Edits to a minibinder against 5-carboxymethyl-2-hydroxymuconate isomerase

The starting design was an 84-residue minibinder that laid its first two helices against a mostly helical patch of 5-carboxymethyl-2-hydroxymuconate isomerase from Pseudomonadota. Nothing was measured experimentally; all structures and binding outcomes here are computational predictions.

Target sequence: MPHLVVEYSRSVENTYDVKVIMDVVFEAGVSSGIMKAEDIKVRALAYDHYRLGGGLTSFLHLGAYLLTGRTPEQKEHFSTLMRSRLADHFPEIESISIDVRDMDPVAYKKRLLSDE

Starting binder sequence: GEEGRRPLSTNQWEDAAARFFDEQERARLPSLSPEEAADALGKMIIFHVLFLRKIRAIESATLDEIRALFDRDFAAYAREHGIR

Computed backbone of the complex, before any changes:
């Protein structure tokens, strides 16, 4: 059920392939030990228009939306691991940030066609 | 990171600690049964966060010093918690 949502400045594409970025995010999610590969949904959205403080010219932000049940330690481990992997693979992205949010355990609903 | 900014230096150490964690995971978990690996990984995740808290309190250190601290503390933790 993890939704891993990448938002980034279009300038990132001058250097890096977004498919590779999504693969790194997917694999770091699995490596974190807090989510299963079959449950992960990764997607990316480029922004053509943005303004960044501090003279920065590029960003990548990951919003990770998880079901409840992970400990604060599991979440911090995930976010720190993810930031490290993204920084290592994409060193020219100037601002990398990760946020982790719990989804509503009652209101979140999913359906797979294959389960019918 | 920008020079003279403490949080940026801390980020570099945290990123290094994550790499050191990955090294320990790769060295230990593949030789364990699935049940043993899951147990070890849970303990290692706790260590990782405890170590992050420790390095955030450090005023000044080189990356080599952070590596040495990680290796020493993890070795002690692994012995204490039965991580092979």
């Amino acid at each position: 059920m993890p939704h891993l949502v990448v938002e980034y400045s279009r300038s990132v594409e001058n250097t890096y392939d977004v498919k590779v970025i999504m693969d790194v995010v997917f694999e770091a999610g699995v490596s974190s030990g807090i989510m299963k590969a079959e449950d992960i949904k990764v997607r990316a959205l480029a922004y053509d228009h943005y303004r960044l403080g501090g003279g920065l010219t590029s960003f990548l932000h990951l919003g990770a939306y998880l079901l409840t049940g992970r400990t604060p330690e599991q979440k911090e481990h995930f976010s720190t691991l993810m930031r490290s992997r993204l920084a290592d693979h994409f060193p020219e992205i100037e601002s990398i940030s990760i946020d982790v949010r719990d989804m509503d355990p009652v209101a979140y609903k999913k359906r797979l066609l294959s389960d019918e | 990171g920008e020079e003279g900014r403490r949080p940026l230096s801390t980020n570099q150490w945290e990123d290094a600690a994550a790499r050191f964690f990955d090294e320990q995971e790769r060295a230990r978990l593949p030789s364990l049964s699935p049940e043993e690996a899951a147990d070890a990984l849970g303990k290692m995740i706790i260590f990782h966060v405890l170590f992050l808290r420790k390095i955030r309190a450090i005023e000044s250190a080189t990356l080599d010093e952070i590596r040495a601290l990680f290796d020493r503390d993890f070795a002690a933790y692994a012995r204490e918690h039965g991580i092979r």

On the binder's first helix, Glu14 and Asp15 formed salt bridges with target Arg83, Arg19 with target Asp88, and Asp22 with target Arg85. On the second, Arg53 and Arg56 paired with target Glu73 and Glu76, respectively. Binder Phe21, Ile45 and His48 gathered around target His77, to which His48 made a hydrogen bond, while binder Val49 and Leu52 rested against the same target helix.

Round 1 changed binder arginine 19 to methionine, replacing the salt-bridge partner of target Asp88. The variant ranked far worse than the starting design, and the model could not place it reliably on the target. Methionine is long and flexible but uncharged, so loss of the ion pair was the probable cause.

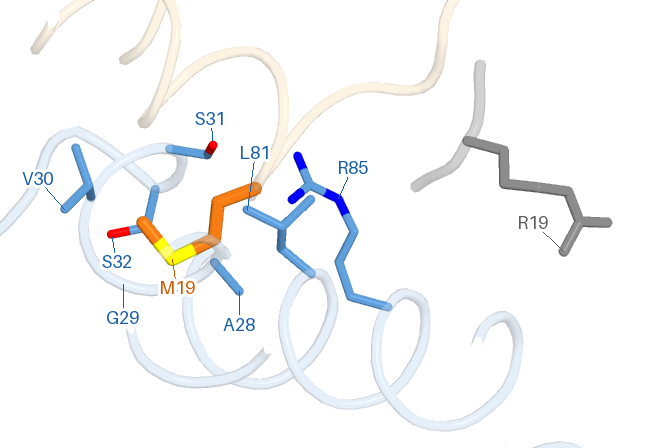
Arginine 19 to methionine, overlaid on the earlier pose, with the old side chain gray, the new one orange, and target Ala28 to Ser32, Leu81 and Arg85 blue. In every panel, a dashed line is a polar contact in that particular model; the description keeps to bonds found in a majority of the models.

Round 2 combined serine 9 to arginine with aspartate 22 to threonine. Binder Ser9 lay in a loop without lasting target contact, whereas Asp22 paired with target Arg85. Predicted affinity was much lower, and no dependable binding arrangement emerged. Removing the negative charge opposite that arginine may have been responsible, although this round alone could not separate the edits.

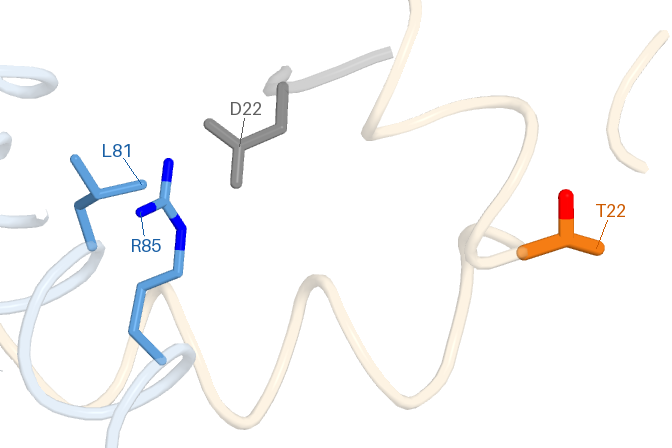
Aspartate 22 to threonine, overlaid on the earlier pose, with target Leu81 and Arg85.

In round 3, the edits were glutamate 14 to tryptophan and arginine 56 to lysine, at the residues bridging to target Arg83 and Glu76, respectively. By the model, this design was far less likely to bind, and its position on the target was uncertain. Tryptophan trades a charge for bulk, while lysine stays positive but has less reach than arginine. Either change could have disrupted the pairing.

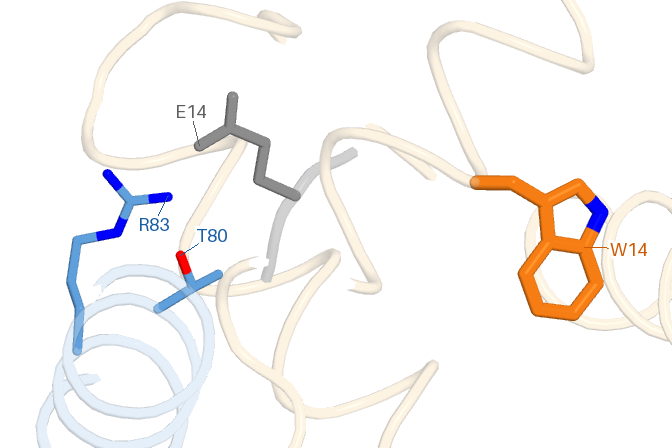
Glutamate 14 to tryptophan, overlaid on the earlier pose, with target Thr80 and Arg83.

Round 4 changed glutamate 14 to lysine and aspartate 15 to lysine. Both acids had paired with target Arg83, and Asp15 also met target Ser84 through packing and a backbone hydrogen bond. The design ranked much worse, with no trustworthy model of the complex. Reversing these charges probably turned attraction to the target arginine into repulsion.

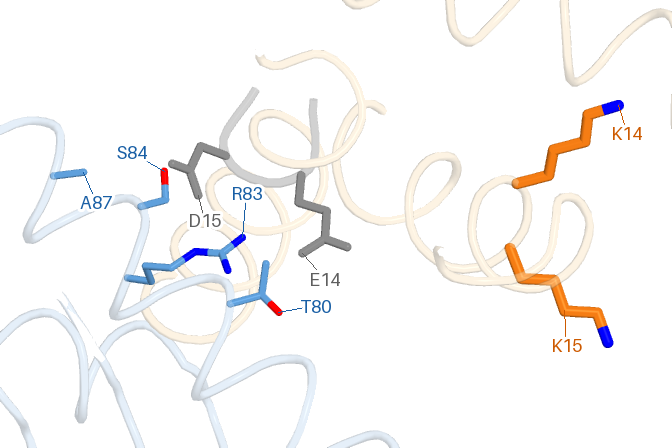
Glutamate 14 and aspartate 15 to lysine, overlaid on the earlier pose, with target Thr80, Arg83, Ser84 and Ala87.

Alanine 18 to leucine and phenylalanine 21 to threonine came together in round 5. On the first helix, Ala18 had only grazed target Thr80, Leu81 and Ser84, and Phe21 had lain against target His77. Predicted affinity fell sharply, and the binder's placement became unreliable. Leucine may have crowded a space suited to alanine, or threonine may have been too small to stand in for the aromatic ring.

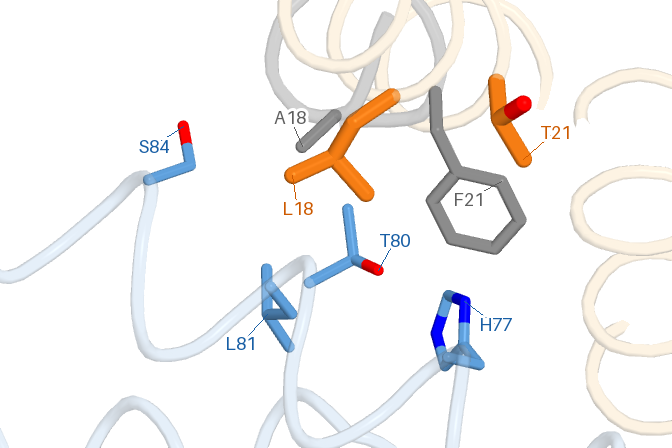
Alanine 18 to leucine and phenylalanine 21 to threonine, with target His77, Thr80, Leu81 and Ser84.

Round 6 changed arginine 19 to glutamate, at the salt bridge to target Asp88. The ranking was far worse, and the model settled on no convincing complex. An acid here would be expected to repel the target aspartate. Since neutral methionine had also fared badly, the simplest reading was that the positive side chain itself mattered.

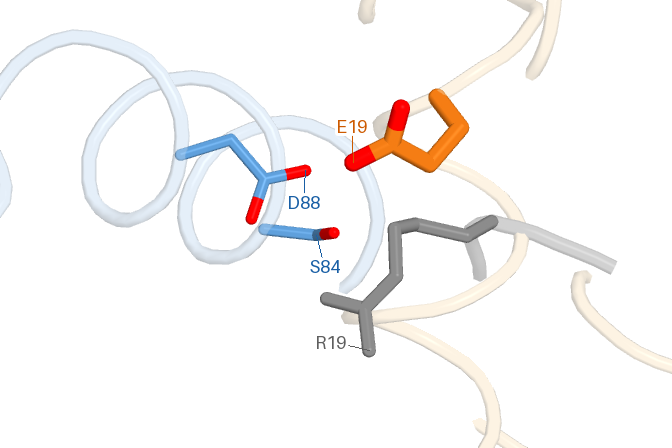
Arginine 19 to glutamate, overlaid on the earlier pose, with target Ser84 and Asp88.

The edit in round 7 was valine 49 to phenylalanine, where the second helix pressed against target Glu73 and Glu76. The model judged binding much less likely and gave no reliable contacts for the ring. A compact valine lets helices approach closely, and phenylalanine was plausibly too large for the gap.

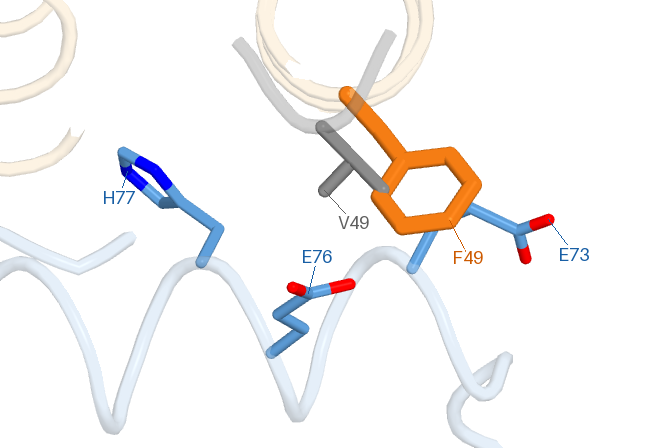
Valine 49 to phenylalanine, with target Glu73, Glu76 and His77.

Round 8 changed phenylalanine 21 to asparagine and isoleucine 45 to asparagine. Both old residues touched target His77, and Ile45 also touched target Gln74. The variant ranked far worse and could not be positioned with confidence. Burying an amide is costly unless it finds hydrogen-bond partners, so the asparagines probably made a poor substitute for the nonpolar cover around the histidine.

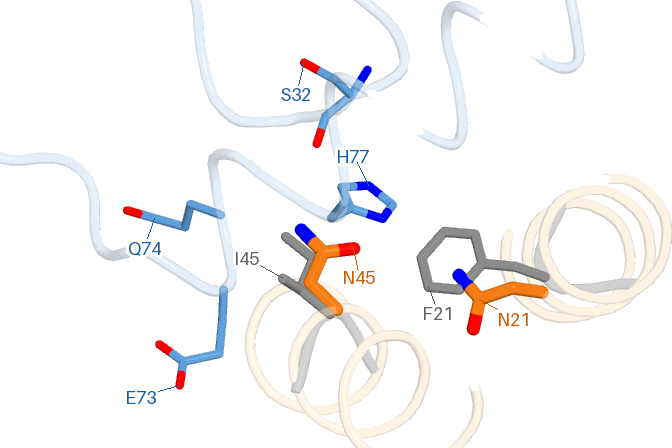
Phenylalanine 21 and isoleucine 45 to asparagine, overlaid on the earlier pose, with target Ser32, Glu73, Gln74 and His77.

In round 9, the edit was leucine 52 to lysine, at a second-helix residue resting on target Glu76 and Thr80. Predicted affinity was far lower, with no clear bound arrangement. Although lysine might have paired with the glutamate, the result suggested that leucine's branched, nonpolar surface was worth more here than an added charge.

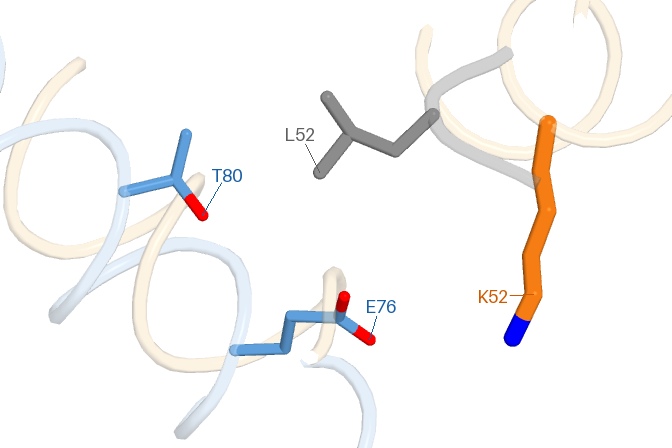
Leucine 52 to lysine, overlaid on the earlier pose, with target Glu76 and Thr80.

Round 10 paired glutamate 14 to aspartate with leucine 52 to valine. The glutamate had bridged to target Arg83, and the leucine had contacted target Glu76 and Thr80. This design ranked much worse, and its placement was doubtful. Each edit kept the chemical class but shortened the side chain, suggesting that reach or shape mattered at one or both sites. Both replacements also favor helices less than the originals.

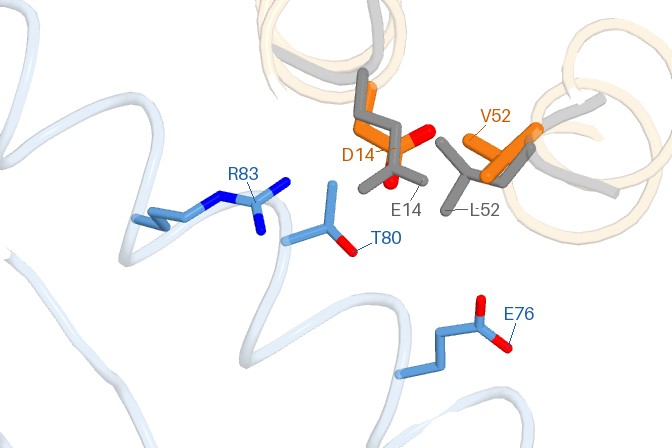
Glutamate 14 to aspartate and leucine 52 to valine, with target Glu76, Thr80 and Arg83.

Round 11 changed leucine 41 to methionine on the second helix, where the leucine just brushed Gly33 in a target loop. Predicted affinity was higher, and this variant replaced the starting design as the best design so far. Met41 now packed against that glycine. Its longer, unbranched side chain probably reached the exposed loop backbone more easily.

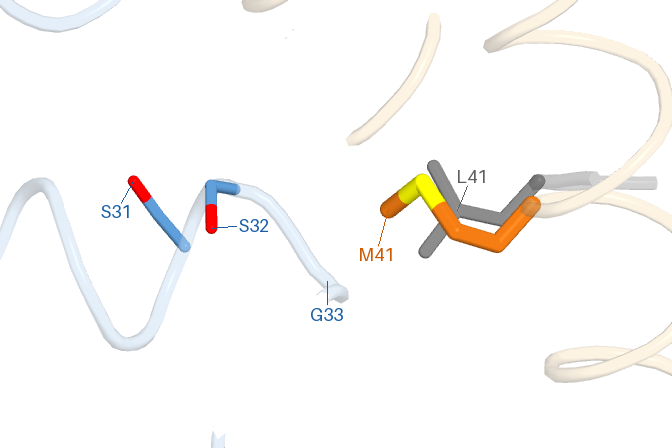
Leucine 41 to methionine, with target Ser31, Ser32 and Gly33.

With Met41 carried forward, round 12 changed aspartate 22 to threonine alone, at the salt bridge to target Arg85. The variant was much less likely to bind, by the model, which found no secure placement for it. The threonine edit was therefore damaging without the loop edit of round 2, presumably because a short, neutral side chain could not hold the target arginine.

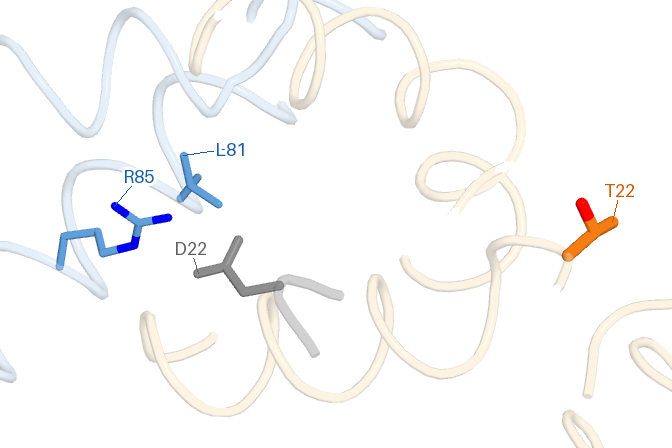
Aspartate 22 to threonine, overlaid on the earlier pose, beside target Leu81 and Arg85.

Round 13 changed phenylalanine 21 to tryptophan, at the ring lying against target His77. The design ranked better and became the best design so far. Trp21 kept the same partner, so no new contact explained the gain, though its broader ring may have covered the histidine more fully.

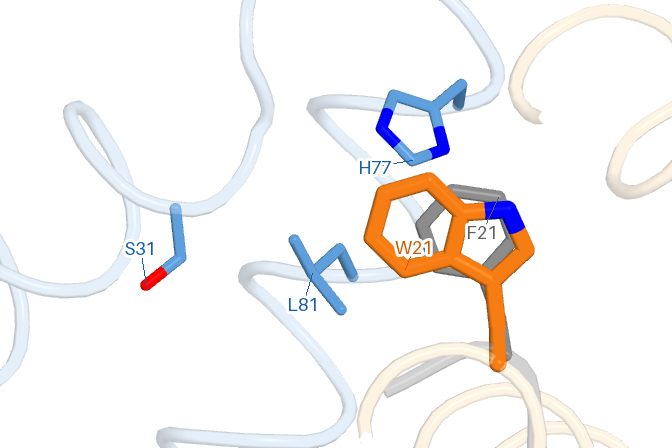
Phenylalanine 21 to tryptophan, with target Ser31, His77 and Leu81.

In round 14, the design carrying Trp21 and Met41 received the edit isoleucine 45 to valine, at a residue touching target Gln74 and His77. Predicted affinity was lower, and isoleucine was retained. Val45 still touched both residues, but being a carbon smaller, it probably filled the space less snugly.

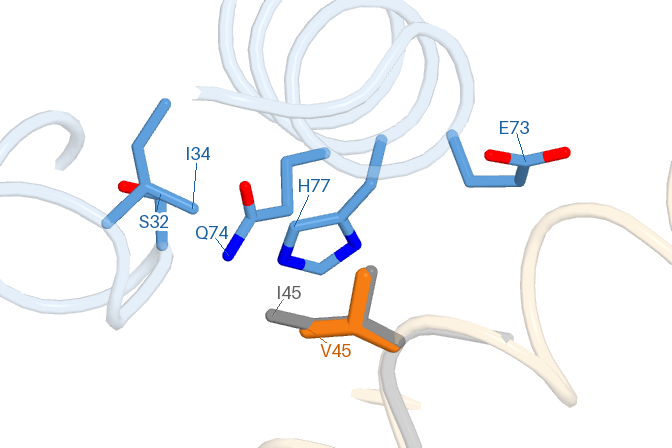
Isoleucine 45 to valine, with target Ser32, Ile34, Glu73, Gln74 and His77.

Round 15 changed asparagine 11 to glutamate, early in the first helix, where Asn11 leaned on target Arg83 in the best design so far. The ranking was essentially unchanged, and the edit was not kept. Glu11 leaned on the same arginine, and binder Arg19 gained packing against target Asp88. The new acid formed no salt bridge, which may be why its charge brought no clear benefit.

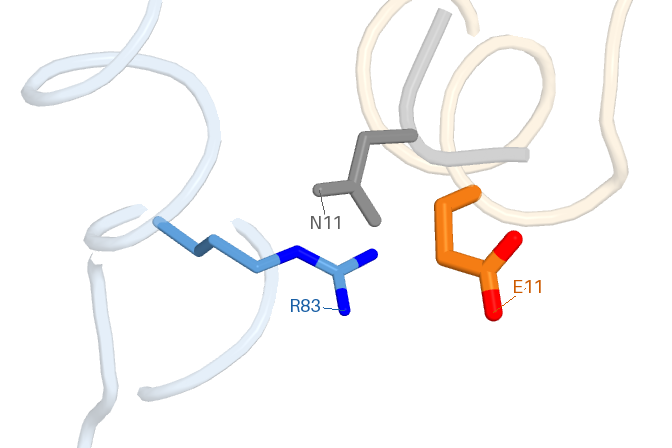
Asparagine 11 to glutamate, with target Arg83.

Round 16 combined asparagine 11 to tryptophan with tryptophan 13 to arginine. Binder Asn11 had touched target Arg83, while Trp13 had no consistent target contact. The model rated this variant more likely to bind, making it the best design so far. Trp11 lay against target Ala87, and Arg13 stayed without a regular partner. Binder Asp15 gained a hydrogen bond to target Ser84 while losing its packing there. The new nonpolar contact could have helped, as could a more soluble residue at position 13, but neither edit was tested alone.

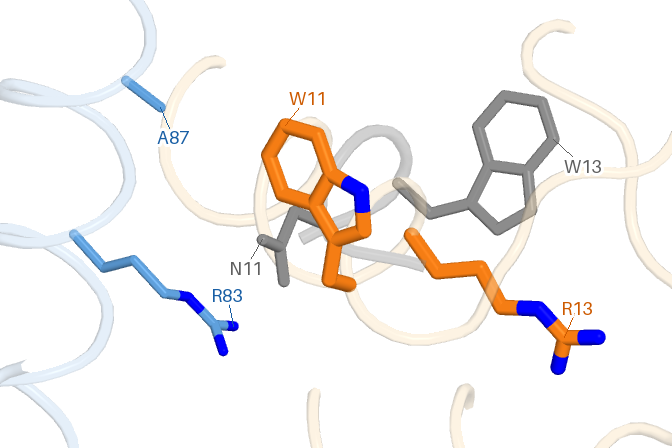
Asparagine 11 to tryptophan and tryptophan 13 to arginine, with target Arg83 and Ala87.

Starting from that design, round 17 changed aspartate 22 to histidine, replacing the ionic partner of target Arg85. The variant ranked worse, so aspartate stayed. His22 hydrogen-bonded to the arginine and packed against it, and binder Asp15 regained its packing on target Ser84. These contacts apparently fell short of a salt bridge, in keeping with the cost of threonine at this position.

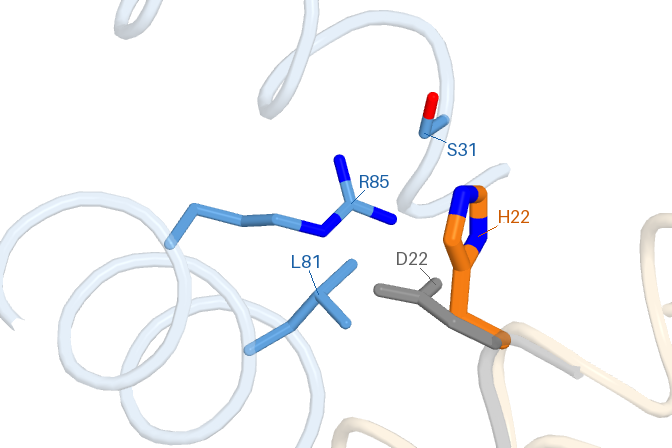
Aspartate 22 to histidine, with target Ser31, Leu81 and Arg85.

The best design overall came from round 16 and ranked far better than the start, with a confidently predicted interface. It carried leucine 41 to methionine, phenylalanine 21 to tryptophan, asparagine 11 to tryptophan and tryptophan 13 to arginine.

Final binder sequence: GEEGRRPLSTWQREDAAARFWDEQERARLPSLSPEEAADAMGKMIIFHVLFLRKIRAIESATLDEIRALFDRDFAAYAREHGIR

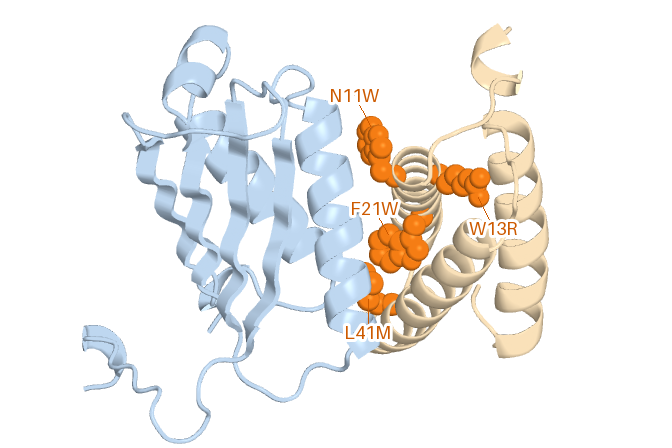
The whole final complex, with the target pale blue, the binder pale orange and the side chains that differ from the start as orange spheres.

Against this target, the predictions favored a closely fitted core flanked by complementary charges. The clearest charge preferences were binder Arg19 opposite target Asp88 and binder Asp22 opposite target Arg85, both supported by single edits. The best design also kept binder Glu14, Arg53 and Arg56 paired with target Arg83, Glu73 and Glu76, respectively, and hydrogen bonds from binder Asp15 and His48 to target Ser84 and His77, although none of these positions was tested alone.

In the core, the predictions favored a large aromatic residue at binder position 21 against target His77, with tryptophan ahead of phenylalanine, together with isoleucine at 45, compact valine at 49 and leucine at 52. At the edges, they favored methionine at 41 reaching target Gly33 and, as a pair, tryptophan at 11 over target Ala87 with arginine at 13. They argued against neutralizing or reversing the paired charges, putting polar residues in the nonpolar core positions, shortening Ile45, or replacing Val49 with a bulky ring.